User: The target is small ribosomal subunit protein uS11c, from lamiids.

Target sequence: MAKAIPRTGSRRNVRIGSRKSARRIPKGVIHVQASFNNTIVTVTDVRGRVVSWASAGTSGFKGTRRGTPFAAQTAATNAIHTVVDQGMQRAEVMIKGPGLGRDAALRAIRRSGILLTFVRDVTPMPHNGCRPPKKRRV

Starting nanobody, numbered sequentially along the chain: EVQLVESGGGLVQPGGSLTLSCAASGFTFRSSIMAWYRQAPGKKRELVAGIPNAGNAQYMDSVKGRFTISRDNAKNSVYLQMNSLRAEDTAVYYCAAIVANAGNRTYWGQGTLVTVSS

Predicted complex (target, then binder):
Amino acid sequence: MAKAIPRTGSRRNVRIGSRKSARRIPKGVIHVQASFNNTIVTVTDVRGRVVSWASAGTSGFKGTRRGTPFAAQTAATNAIHTVVDQGMQRAEVMIKGPGLGRDAALRAIRRSGILLTFVRDVTPMPHNGCRPPKKRRV
Amino acid sequence: EVQLVESGGGLVQPGGSLTLSCAASGFTFRSSIMAWYRQAPGKKRELVAGIPNAGNAQYMDSVKGRFTISRDNAKNSVYLQMNSLRAEDTAVYYCAAIVANAGNRTYWGQGTLVTVSS
Repeated sequence: MAKAIPRTGSRRNVRIGSRKSARRIPKGVIHVQASFNNTIVTVTDVRGRVVSWASAGTSGFKGTRRGTPFAAQTAATNAIHTVVDQGMQRAEVMIKGPGLGRDAALRAIRRSGILLTFVRDVTPMPHNGCRPPKKRRV
Repeated sequence: EVQLVESGGGLVQPGGSLTLSCAASGFTFRSSIMAWYRQAPGKKRELVAGIPNAGNAQYMDSVKGRFTISRDNAKNSVYLQMNSLRAEDTAVYYCAAIVANAGNRTYWGQGTLVTVSS
């Protein structure tokens, strides 16, 4: 009886095959919205479709800890983990809001290995919503 | 115009179950994170769960294993199945759409009240 030799060479890494084997260098946009008690990080492709997201509140933080820099760092790391695994190499970053976590989220994004082609602050200026009279010194 | 209409709120006993629904229109539903937020009296609004068009739902820790968010892209609808309800889950629940290509602009529904009480 001949010894059966399994075809082990063709089965060395099943998950590599499921990654579509084709090398694509996805480019995307990372959006950070940092409020005083939460940070939301969303990653889209270039067509604007969401491919990953996380927030401080969904990353295991509660109450006042959701507004901390560490919570924001964790949310950014969680949102980006998926897209790094999917081969994202380049991204634009849009950052919004006054929260303490905005710089921490950005630092986590910078450490991810994704090339940041630019970083833009897109925080809205709320002057039209307030309609203060034009107060000028007489 | 973006519209989000919630339904399914009500009074339920502790340990009970409730399903919230949200019908959405006026935006590209497939390009947004659909989410449920809640606001208890005297508290700030907090994200309960969210689900993108493709990919994994995410939950705040206190509802993991009890709540399930789902979406039906053909009906432009999002649902929150709430099981094992507790008094602490009492809040106004808001459907939200987080539109990433509009800078994570968040659109809100009017809210539906969930009361968990004996």

All structures and binding effects here are computed rather than measured. What happens with Gly50 to Ala and Asn104 to Met in the binder?

Reply: This design is predicted to bind far worse. In the starting binder, Asn104 in CDR3 hydrogen-bonds to target Thr42 and the His31 backbone, while Gly50 in CDR2 grazes target Trp53. Methionine cannot make the same bonds, but no reliable binding arrangement emerges, so neither replacement can be singled out.

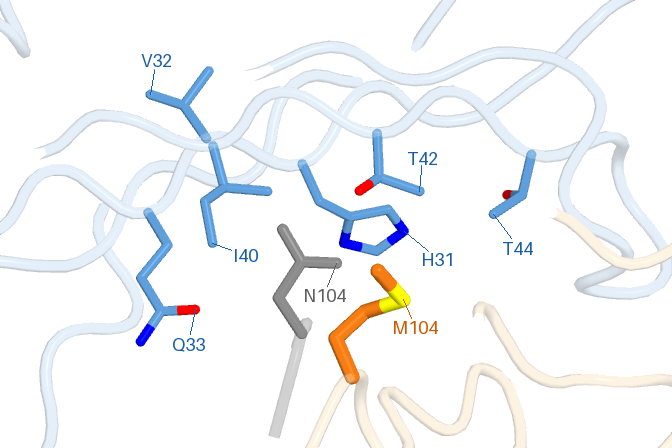
Asn104 to Met, with the old side chain gray, the new one orange, and target residues including His31, Gln33 and Thr42 blue. These views use one predicted model apiece and draw its polar contacts as dashes; some don't hold up in repeat predictions, and the text doesn't count them.

User: What about Gln58 to Val with Ala100 to Asn?

Reply: Predicted binding is again far worse. Gln58 in CDR2 hydrogen-bonds to target Thr58 and the Trp53 backbone, and Ala100 in CDR3 rests against target Thr42. The altered binder cannot be placed with confidence, leaving its contacts unknown.

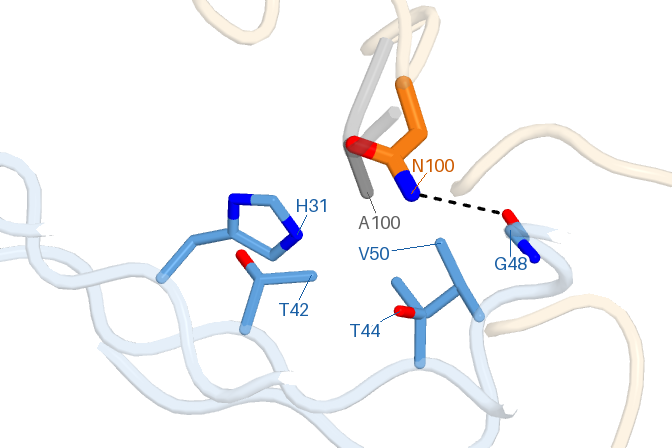
Ala100 to Asn beside target His31, Thr42 and Thr44.

User: And Ile33 to Phe, Tyr59 to Thr and Asn104 to Tyr?

Reply: Together they are predicted to bind much worse than the start. Ile33 in CDR1 lies against target Val50 and Trp53, and Tyr59 in CDR2 only brushes target Thr58. Rings at binder positions 33 and 104 might crowd the interface, but there is no dependable structure to confirm that.

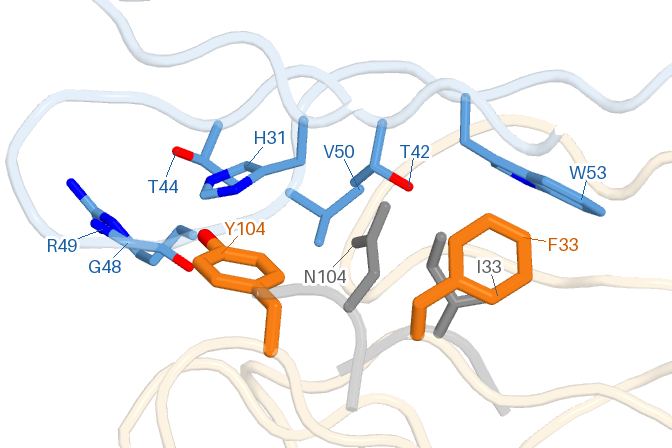
Asn104 to Tyr and Ile33 to Phe, with target His31, Thr42, Val50 and Trp53.

User: How do Ile51 to Leu and Gly103 to Leu fare?

Reply: The pair is predicted to bind worse. Position 51 in CDR2 skims target Trp53 either way. In CDR3, Leu103 trades glycine's backbone hydrogen bond to target Lys96 for contact with target Val122, and binder Ala100 leaves target Thr42. This suggests an unfavorable shift of the loop.

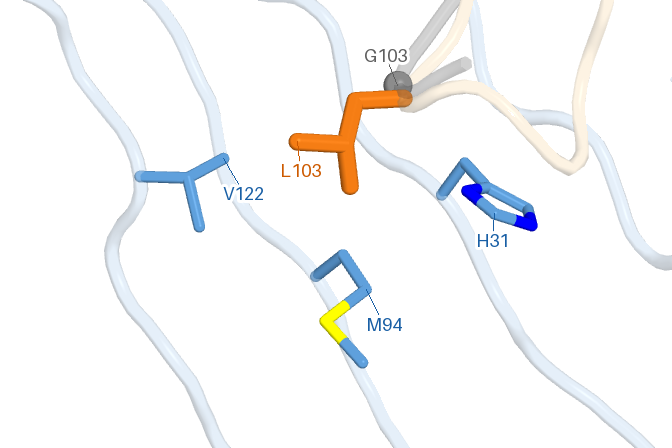
Gly103 to Leu near target His31, Met94 and Val122.

User: What about Tyr59 to Ser and Arg105 to Gly?

Reply: Far worse binding is predicted, with no trustworthy placement on the target. Binder Tyr59 hardly reaches target Thr58, and Arg105 in CDR3 hardly reaches target Lys96, so their contacts do not explain the loss.

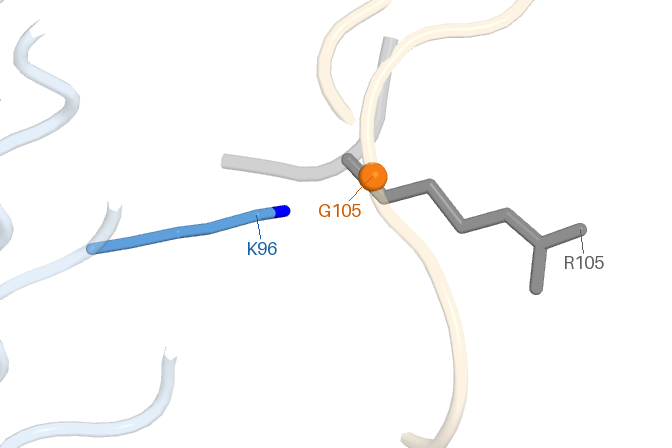
Arg105 to Gly beside target Lys96.

User: And Ser32 to Asn alone?

Reply: It is predicted to bind better and becomes the working design. Ser32 in CDR1 has no persistent contact, and asparagine only grazes target Val50, too little to account for the gain.

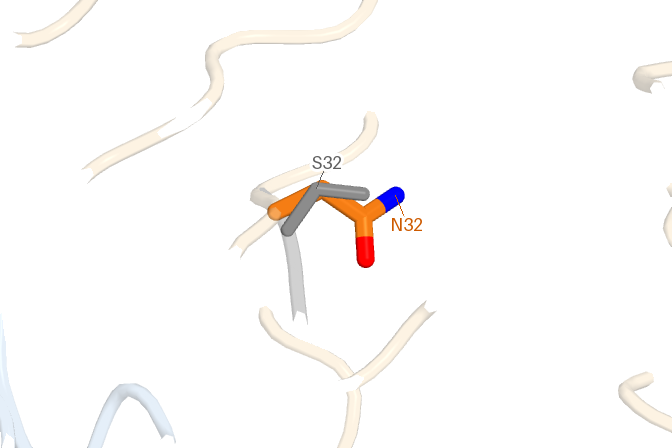
Ser32 to Asn, with no target residue near enough to draw.

User: What do Gln58 to Lys, Ala100 to Phe and Asn104 to Trp do?

Reply: This design is predicted to bind better, and all three replacements carry forward. Asn104, which in the preceding working design hydrogen-bonds to target Thr42 and the Ile40 backbone, gives way to a broad ring. Trp104 covers target His31, Val32, Gln33, Met94, Ile95, Lys96 and Val122, and its backbone bonds to Lys96. Phe100 loses alanine's backbone bond to target His31 but lies across His31, Thr42, Thr44, Gly48 and Val50.

Lys58 keeps glutamine's packing without its hydrogen bonds. In the binder's framework, Glu46 gains a salt bridge to target Arg66, and the Arg45 backbone bonds to target Asn37. Burying more of the target's strands under aromatic rings plausibly helps, though no replacement is isolated here.

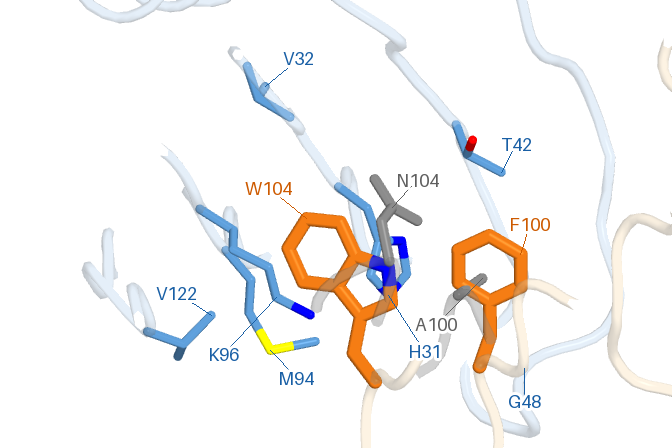
Asn104 to Trp and Ala100 to Phe, with target His31, Thr42, Met94 and Lys96.

User: What about Phe100 to Leu?

Reply: Leucine is predicted to bind worse. It keeps target His31, Thr42 and Thr44 but loses Gly48 and Val50. Binder Asn56 gains a backbone bond to target Trp53, which apparently does not make up for the ring's reach.

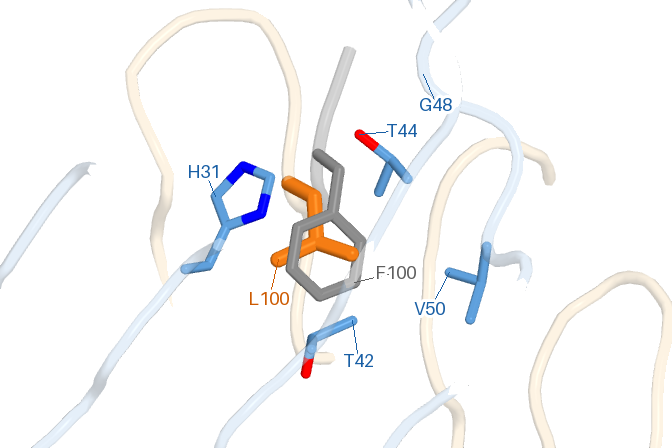
Phe100 to Leu among target His31, Thr42, Thr44, Gly48 and Val50.

User: And Ser31 to Ile, Gly50 to Ile and Asn56 to Arg?

Reply: The prediction is far worse binding, without a convincing complex. Ser31 in CDR1 lightly touches the target's Arg47 to Arg49 loop, while binder Gly50 and Asn56 sit at the edge of target Trp53. A side chain at position 50 may lack room, but the other replacements could also be responsible.

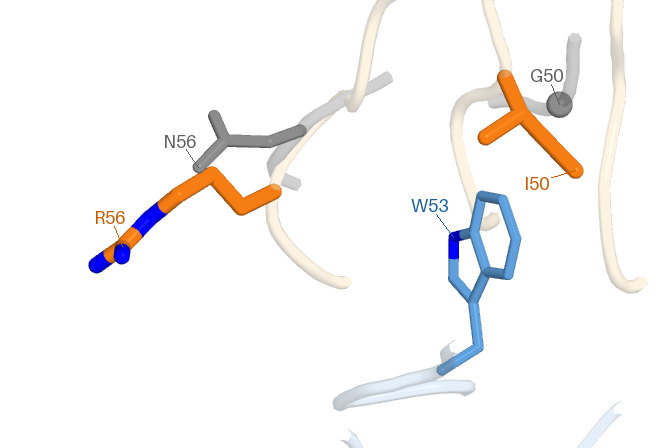
Asn56 to Arg and Gly50 to Ile around target Trp53.

User: How about Gly55 to Asp with Asn56 to Met?

Reply: These CDR2 replacements are predicted to bind better, and both join the working design. Where asparagine merely brushes target Trp53, Met56 makes a backbone hydrogen bond to it and settles against target Val51 and Ser52. Position 55 has no lasting contact before or after, and binder Ile33 loses target Val50. A closer fit along this target strand may explain the gain, although Asp55 could contribute indirectly.

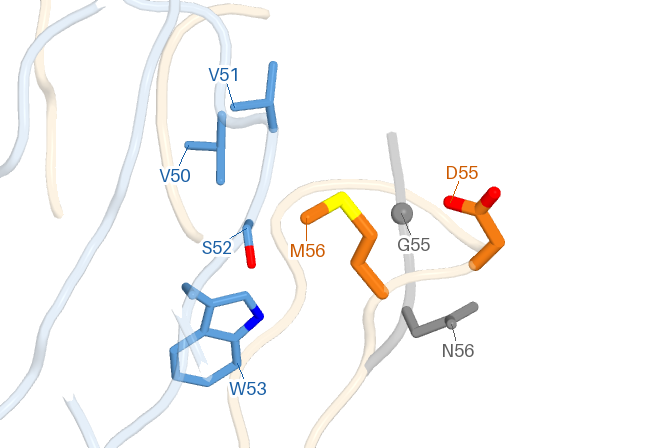
Asn56 to Met and Gly55 to Asp, with target Val50, Val51, Ser52 and Trp53.

User: What follows from Pro52 to Tyr, Lys58 to Trp and Trp104 to Asp?

Reply: That design is predicted to bind far worse and finds no reliable position. Pro52 in CDR2 and Lys58 both lean on target Trp53, where large rings might clash. Aspartate at 104 would also put a small, charged group on the partly hydrophobic patch that tryptophan covers.

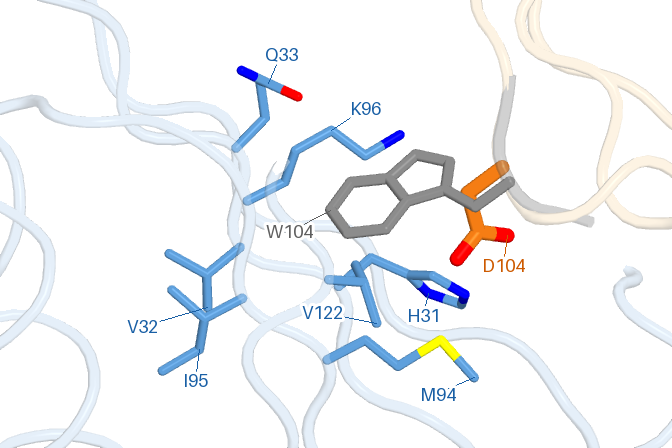
Trp104 to Asp near target His31, Met94, Lys96 and Val122.

User: And Pro52 to Phe with Trp104 to Phe?

Reply: Here too, predicted binding is far worse. Phe104 keeps all of tryptophan's partners except target Ile95. Phe52 retains target Val50 but loses Trp53, as does binder Leu47, and binder Met56 slips off target Ser52. Disruption around Trp53 may therefore matter more than the smaller ring at 104.

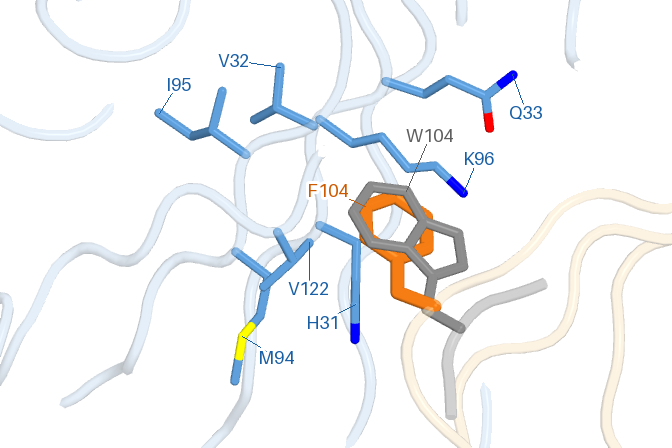
Trp104 to Phe beside target Gln33, Met94, Ile95 and Lys96.

User: What about Pro52 to Ser, Phe100 to Leu and Trp104 to Phe?

Reply: This combination is predicted to bind worse than the working design. Each side chain covers less: Ser52 loses target Trp53, Leu100 keeps only target His31 and Thr42, and Phe104 loses target Gln33. New hydrogen bonds from binder Asn32 and Asn53 to the target backbone seem insufficient to compensate.

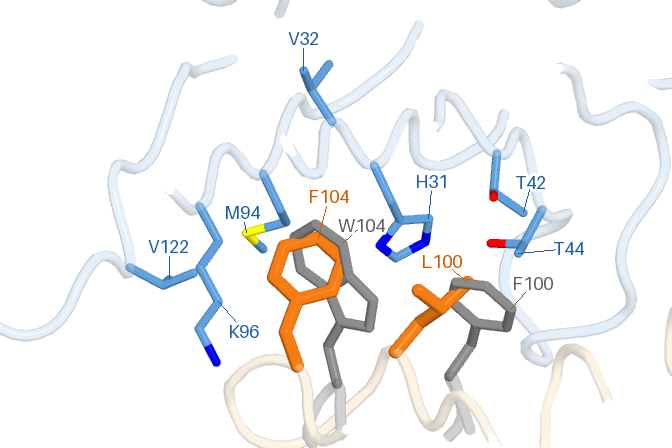
Trp104 to Phe and Phe100 to Leu, with target His31, Thr42, Met94 and Lys96.

User: And Gly50 to Ile, Met56 to Gly and Phe100 to Leu?

Reply: Binding is predicted to be much worse, with no dependable complex to inspect. The design adds bulk beside target Trp53, removes the side chain lying on target Val51 and Ser52, and repeats a leucine replacement that is unfavorable alone. All three may contribute.

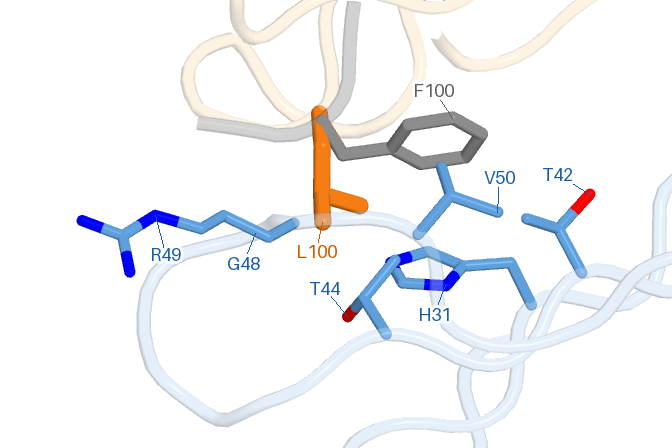
Phe100 to Leu near target His31, Thr42, Gly48 and Val50.

User: How do Pro52 to Asp, Met56 to Asn and Phe100 to Thr fare?

Reply: They are predicted to bind worse. Asp52 keeps target Trp53 but loses Val50, and Asn56 only grazes Trp53. Thr100 hydrogen-bonds to the target's Gly48 backbone but gives up Thr42 and Val50. Polar groups appear to be poor substitutes for the nonpolar packing here.

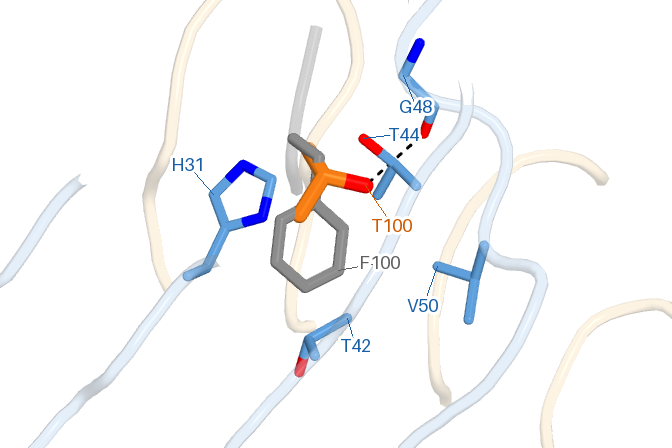
Phe100 to Thr among target His31, Thr42, Thr44 and Gly48.

User: Which design is best overall, and what does this target want?

Reply: The best carries Ser32 to Asn, Gly55 to Asp, Asn56 to Met, Gln58 to Lys, Ala100 to Phe and Asn104 to Trp. It is predicted to bind far better than the start, with a confidently modelled interface.

Its sequence: EVQLVESGGGLVQPGGSLTLSCAASGFTFRSNIMAWYRQAPGKKRELVAGIPNADMAKYMDSVKGRFTISRDNAKNSVYLQMNSLRAEDTAVYYCAAIVFNAGWRTYWGQGTLVTVSS

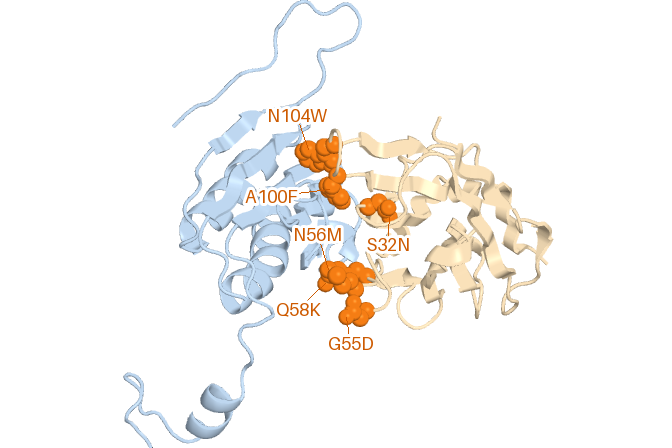
The whole final complex, with the target pale blue, the binder pale orange and side chains differing from the start as orange spheres.

The predictions favor broad coverage of the target's strands by two CDR3 aromatics: Phe100 reaching from target His31 to Val50, and Trp104 spanning the strands bearing target Gln33 and Met94. Only the preference for Phe100 over leucine is isolated by a single replacement.

Around target Trp53, they favor compact nonpolar side chains at binder Ile33, Leu47 and Pro52, with the longer Met56 and Lys58 lying alongside. Acidic binder Glu46 pairs with target Arg66, and binder Asn32 is favored for unclear reasons.

They disfavor smaller side chains in place of Phe100 or Trp104, added bulk at Gly50 or Gly103, and replacing Pro52, especially with an aromatic ring. Most of these warnings come from combined replacements, so each is an inference.